Reshaping a nanobody against a BrnT family toxin

The target was a BrnT family toxin from Rhodospirillales, or possibly one domain of that protein. Its site centred on a helical stretch rich in aromatic side chains, flanked by strands and loops bearing both nonpolar and charged residues.

Target sequence: MRFEWDDAKATLDLANHGVPFEYACHVFADVNRIERYQRRGSEDRWQIIGRIEDGVYIVITHERHLRDGEEVTRIISARRATGDERKHYFRNRSQF

Starting nanobody: EVQLVESGGGLVQAGGSLRLSCVASGIGASLDFMAWYRQPPGNERDWVATIHRGGTAYADSVKGRFTVSRDNAKNTLYLQMNSLEPEDTATYYCWDVNKKIWGQGTLVTVSS

Predicted starting complex, target first:
Amino acid sequence: MRFEWDDAKATLDLANHGVPFEYACHVFADVNRIERYQRRGSEDRWQIIGRIEDGVYIVITHERHLRDGEEVTRIISARRATGDERKHYFRNRSQF
Amino acid sequence: EVQLVESGGGLVQAGGSLRLSCVASGIGASLDFMAWYRQPPGNERDWVATIHRGGTAYADSVKGRFTVSRDNAKNTLYLQMNSLEPEDTATYYCWDVNKKIWGQGTLVTVSS
């Protein structure tokens, strides 16, 4: 899995949420992460809820696609989970 | 097929050090996004450390004692474990995040 993003969007998102996209990539190393498909208008997205170190994060990506035979994930936004989202993560970790 | 093979586990006294290795082999093998997990006896696998192009991350229980690194020329991932404690006793696994492939594991036993 390779990661990509729009540099201008990454800069804006960092300013708004305080979570760099390079750091947010680590959410995918959480085998207990929750992935949810989201249809957003005409665009397909995934919401990833996962743990990095002592924090829980929400990462939004586009639908995964192949480029040169490798899966590519485009990151759109990243932020820390709210208290309720954090509770959701810990309650649902074993439902996979 | 890509394969991951861990090595370097063994018996060590508390306060000691070990370095684990994970060799990736096969067509398409790479270390772009790798993690270490461990499974203590009778417990679930717990995340230990992650290495990605954007840096590293560690579980609180190992911060300052463990260091993850890689040698891309040798397709080898390392976990340097210092100041080992009995609670570090586990089978350690490397995990290729992109390919979703586990290694076979290497047992680390820390005696008091």
């Amino acid at each position: 899995m390779r990661f990509e993003w729009d540099d201008a969007k990454a800069t804006l998102d960092l300013a708004n949420h305080g979570v760099p996209f390079e750091y947010a990539c680590h959410v995918f190393a959480d085998v207990n992460r929750i992935e949810r498909y989201q249809r957003r208008g005409s665009e397909d997205r995934w919401q990833i809820i996962g743990r990095i170190e002592d924090g829980v994060y929400i990462v939004i990506t586009h639908e995964r696609h192949l480029r040169d035979g490798e899966e590519v994930t485009r990151i759109i936004s990243a932020r820390r989970a709210t208290g309720d989202e954090r509770k959701h993560y810990f309650r649902n970790r074993s439902q996979f | 097929e890509v394969q991951l093979v861990e090595s370097g586990g063994g018996l060590v006294q508390a306060g000691g050090s070990l370095r684990l290795s994970c060799v990736a082999s096969g067509i398409g093998a790479s270390l772009d996004f790798m993690a270490w997990y461990r499974q203590p006896p009778g417990n679930e696998r717990d995340w230990v450390a992650t290495i990605h192009r954007g840096g590293t991350a560690y579980a609180d229980s190992v911060k300052g004692r463990f260091t993850v690194s890689r040698d891309n020329a040798k397709n080898t991932l390392y976990l340097q474990m210092n100041s080992l404690e009995p609670e570090d006793t586990a089978t350690y696994y490397c995990w290729d995040v992109n390919k979703k492939i586990w290694g076979q594991g290497t047992l680390v036993t820390v005696s008091s």

Residues are numbered sequentially along each chain, not by an antibody scheme. All structures and effects on binding came from computation rather than experiment. Each change was made in the nanobody and judged against the parent, the best design at that point.

T50S, in CDR2, was predicted to be helpful and became the parent. The starting nanobody could not be placed reliably on the target, whereas the variant settled with S50 hydrogen-bonded to target H26. Serine keeps threonine's hydroxyl but lacks its methyl group, so it may have fitted more easily against the helix.

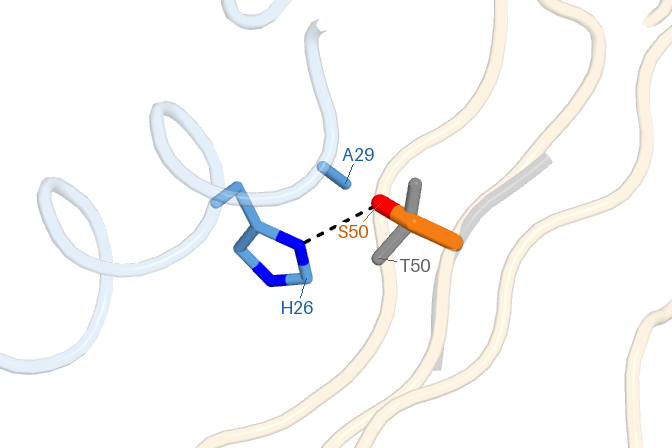
T50S near target H26 and A29, with the old side chain gray, the new one orange and target residues blue. These views use one predicted model apiece and draw its polar contacts as dashes; the text counts only contacts that most of the models share.

G55M, also in CDR2, left predicted affinity about the same and was not kept. Glycine had only grazed target H26, while methionine lay against target E22 and Y23 and formed a backbone hydrogen bond to H26. Meanwhile, binder H52 traded its contacts with target E22, C25 and H26 for packing on F3, so gains and losses may have cancelled.

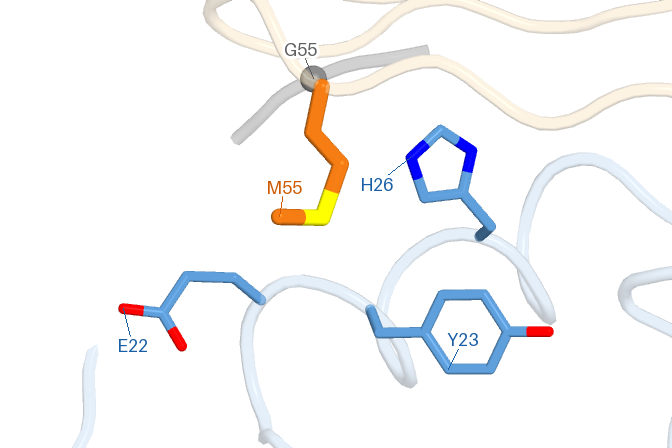
G55M beside target E22, Y23 and H26.

The CDR1 variant F33W came out far behind in the prediction and was discarded. F33 had nestled among target F3, C25, H26, F28 and A29, but with tryptophan no dependable binding arrangement emerged. The larger double ring was probably too bulky for this mostly nonpolar patch.

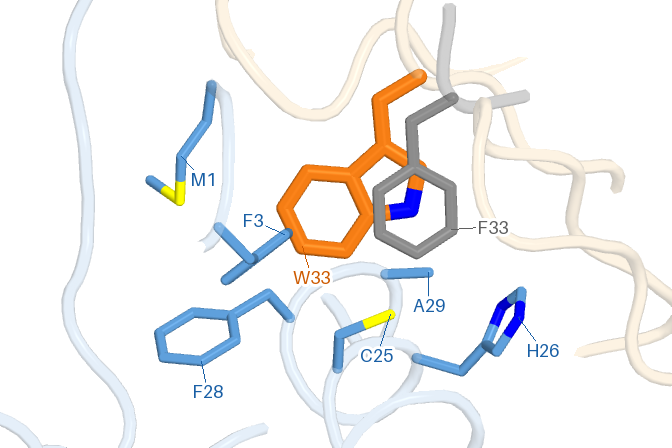
F33W among target M1, F3, C25, H26, F28 and A29.

With A57P in CDR2, predicted affinity increased greatly, and the change was carried forward. Alanine had touched only target H26, whereas proline also reached I52 and E53. Binder G55 gained a backbone hydrogen bond to target H26, although binder S50 lost its bond to that residue, and binder H52 lost its contacts with target E22 and H26. Proline's ring adds nonpolar surface and restricts the backbone, which together may have outweighed those losses.

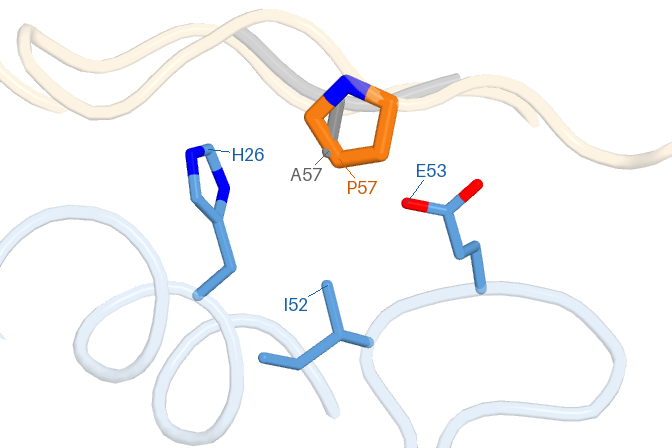
A57P with target H26, I52 and E53.

N98R, in CDR3, was predicted to diminish binding sharply and was dropped. Asparagine had rested against target M1, while the arginine variant had no reliable placement. A long, positively charged side chain may have been hard to accommodate there.

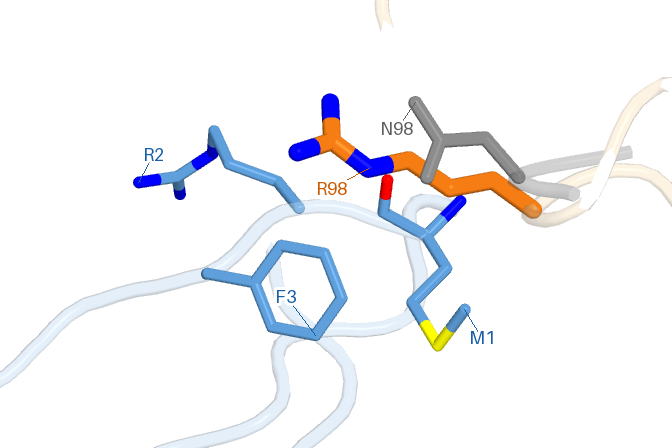
N98R laid onto the parent's pose, near target M1, R2 and F3.

F33W was tried again, now alongside P57, and was again predicted to be very harmful. Phenylalanine's packing against target F3, C25, H26 and A29 gave way to an uncertain complex. The improved CDR2 apparently made no more room for tryptophan, and the parent stood.

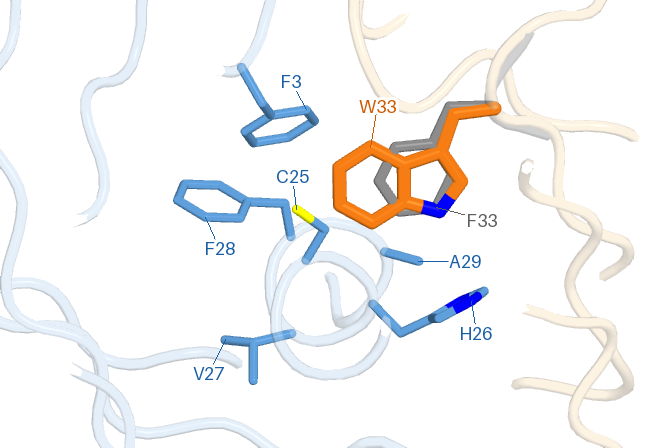
F33W superimposed on the parent's pose, with target F3 and C25 through A29.

F33R was expected to reduce affinity severely and was also rejected. The same phenylalanine contacts were at stake, and no convincing complex formed. Arginine is long and charged, and burying it among nonpolar groups would probably be costly.

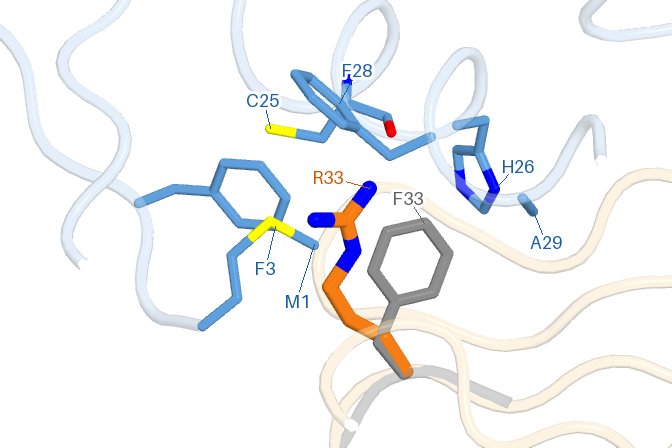
F33R laid onto the parent's pose, among target M1, F3, C25, H26, F28 and A29.

N98F was predicted to be harmless but offered no advantage, so N98 stayed. Phenylalanine retained the contact with target M1 and added F3, while binder W47 lost its contact with target R51. Since this ring was tolerated, arginine's earlier difficulty seemed more a matter of charge or shape than of size alone.

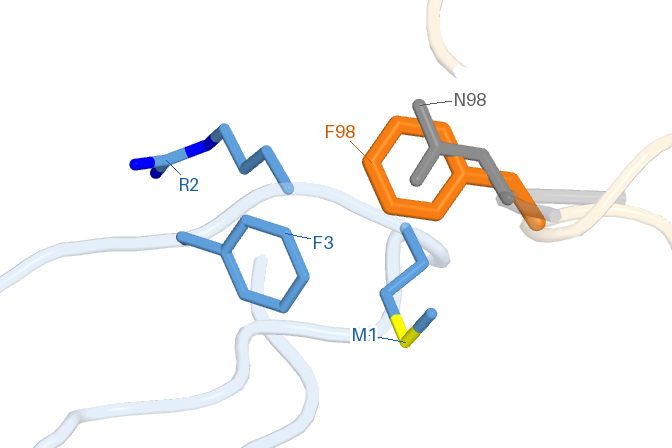
N98F beside target M1, R2 and F3.

Predicted affinity decreased steeply with P57G, and proline was retained. P57 had spanned target H26, I52 and E53, whereas the glycine variant could not be positioned with confidence. Glycine offers no side chain and frees the backbone, consistent with a preference here for packing and rigidity, which alanine had supplied in part.

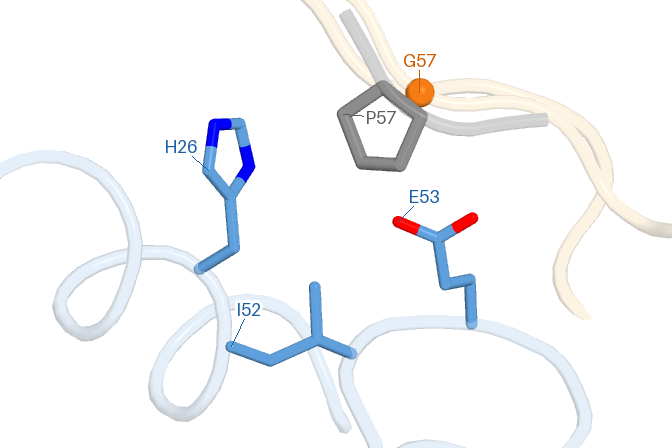
P57G overlaid on the parent's pose, with target H26, I52 and E53.

Next door, Y58N came out behind in the prediction and was set aside. Both tyrosine and asparagine merely brushed target E53, so the contacts did not explain the difference.

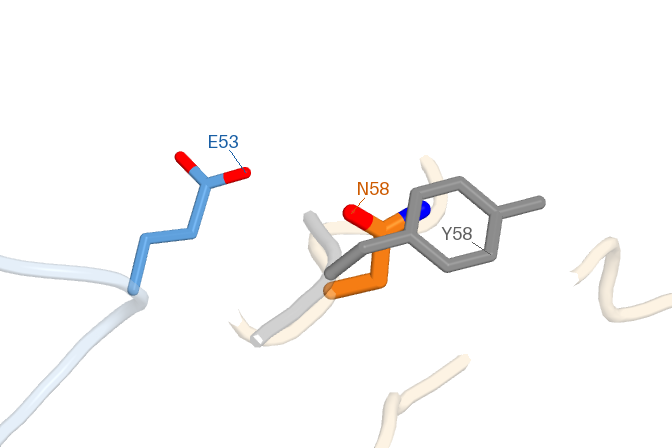
Y58N near target E53.

The CDR3 change V97I was predicted to be strongly harmful and was not adopted. Valine had sat against target F28 and A29, but isoleucine met F3 and H26 instead, with the nanobody bound in a different arrangement. One extra carbon may have been more than the original fit could absorb.

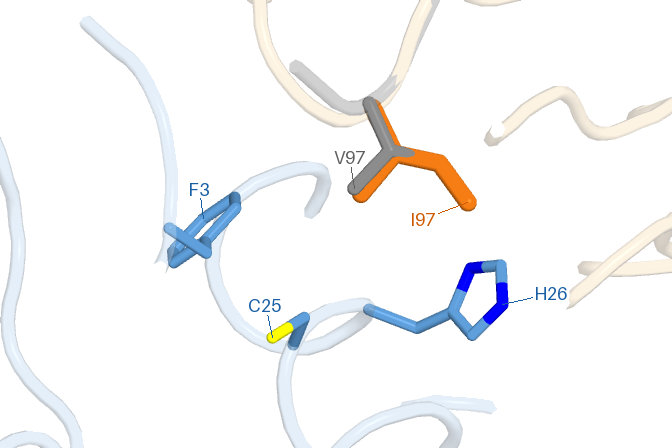
V97I with the parent laid onto the new pose, near target F3, C25 and H26.

R53H, in CDR2, was expected to reduce affinity, so arginine remained. R53 had made glancing contact with target E22, while histidine had no lasting partner, and binder W47 parted from target R51. Losing a positive charge near the glutamate may have removed a loose electrostatic attraction.

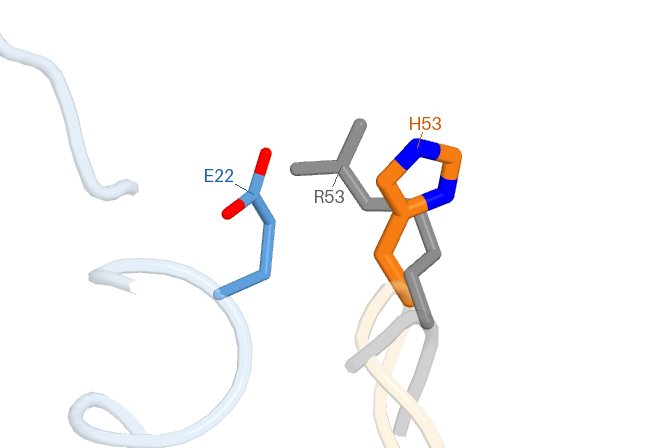
R53H near target E22.

G54N was predicted to diminish binding and was left behind. Glycine had skimmed target E22, Y23 and H26, and asparagine pressed more closely on E22 and C25. However, binder H52 lost target C25, and binder W47 lost target R51. The added side chain may have made its contacts by displacing the surrounding loop.

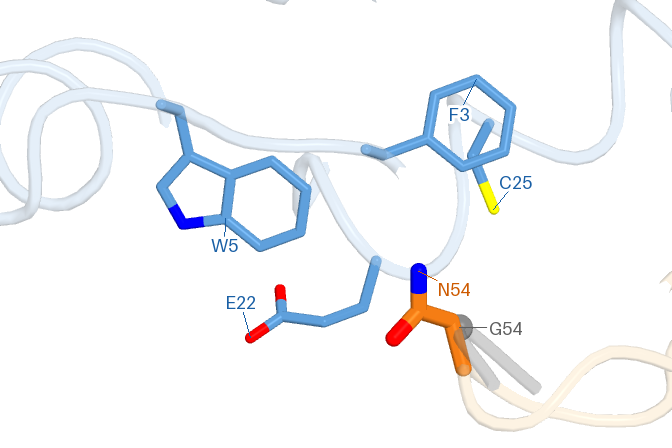
G54N with the parent laid onto the new pose, near target F3, W5, E22 and C25.

F33L came out about level in the prediction, leaving the parent unchanged. Leucine kept target F3 and A29 and exchanged C25 and H26 for F28. Binder H52 picked up target H26, and binder W95 picked up target A29. Taken with the tryptophan and arginine variants, this suggested that position 33 needed a moderately sized hydrophobic group, not necessarily an aromatic one.

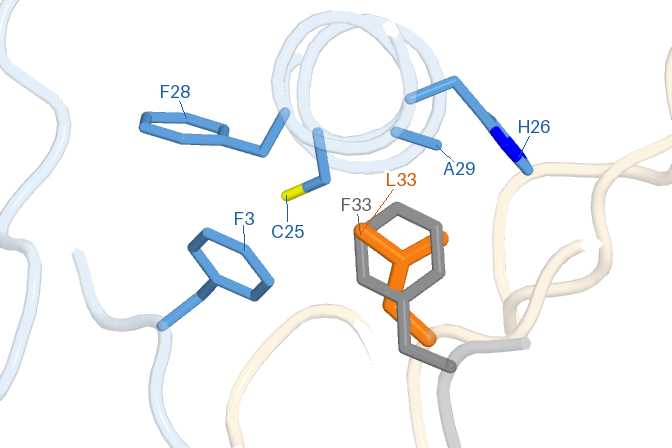
F33L among target F3, C25, H26, F28 and A29.

G55I was predicted to boost binding and became the new parent. Isoleucine preserved glycine's backbone hydrogen bond to target H26 and added packing against E22, Y23 and H26, although binder W47 lost target R51. Its compact, branched side chain may have suited the helix surface better than flexible methionine, but methionine had been tested before A57P, so the comparison was indirect.

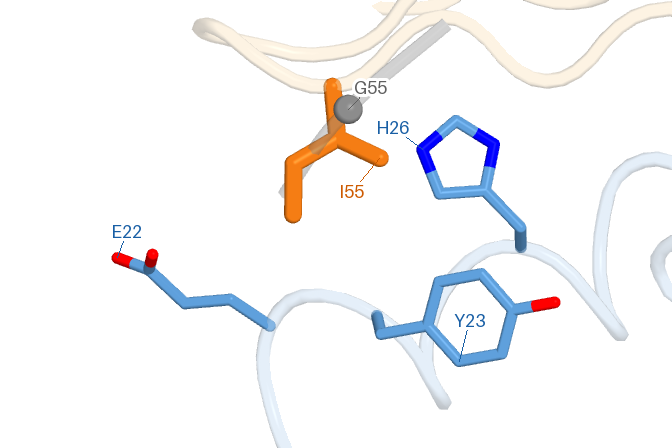
G55I beside target E22, Y23 and H26.

With the reversion S50T, predicted affinity decreased, and serine was kept. Serine now made only slight contact with target H26 and A29. Threonine packed against both, but binder F33 lost target C25. Serine was thus preferred even without its earlier hydrogen bond, suggesting that its small size let neighbouring residues seat properly.

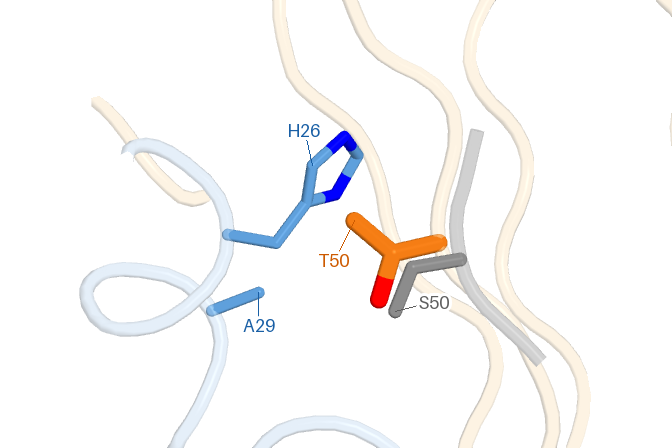
S50T near target H26 and A29.

The best design was T50S+A57P+G55I, which came out far ahead of the start in the prediction and had a confidently modelled interface.

Final nanobody: EVQLVESGGGLVQAGGSLRLSCVASGIGASLDFMAWYRQPPGNERDWVASIHRGITPYADSVKGRFTVSRDNAKNTLYLQMNSLEPEDTATYYCWDVNKKIWGQGTLVTVSS

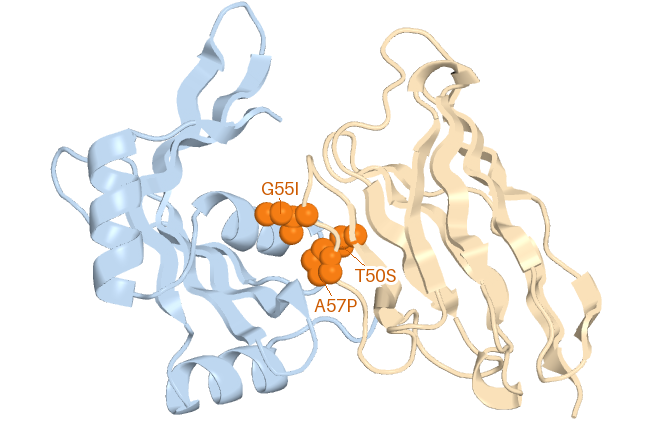
The final complex, with the target pale blue, the binder pale orange and the side chains of T50S+A57P+G55I as orange spheres.

Overall, the predictions favored a binder that fitted closely around the target's helical stretch from E22 to A29. In CDR2, they favored a small serine at 50, a branched hydrophobic residue at 55 against target E22, Y23 and H26, and proline at 57 bridging target H26 to I52 and E53. Binder position 33 suited phenylalanine or leucine, 97 suited valine against target F28 and A29, and 98 accepted asparagine or phenylalanine beside target M1.

Untested positions completed the modelled interface. Binder Y37, W95 and W102 gathered around target V31, and binder W47 lay against target I52 and E53. Binder E44 and K63 formed salt bridges with target R93 and E53, respectively.

The predictions disfavored extra bulk at binder positions 33, 50, 54 and 97, arginine at 33 or 98, glycine at 57, histidine at 53 and asparagine at 58. Added contact alone was a poor guide, since what they appeared to reward was a side chain that filled the available space without crowding its neighbours.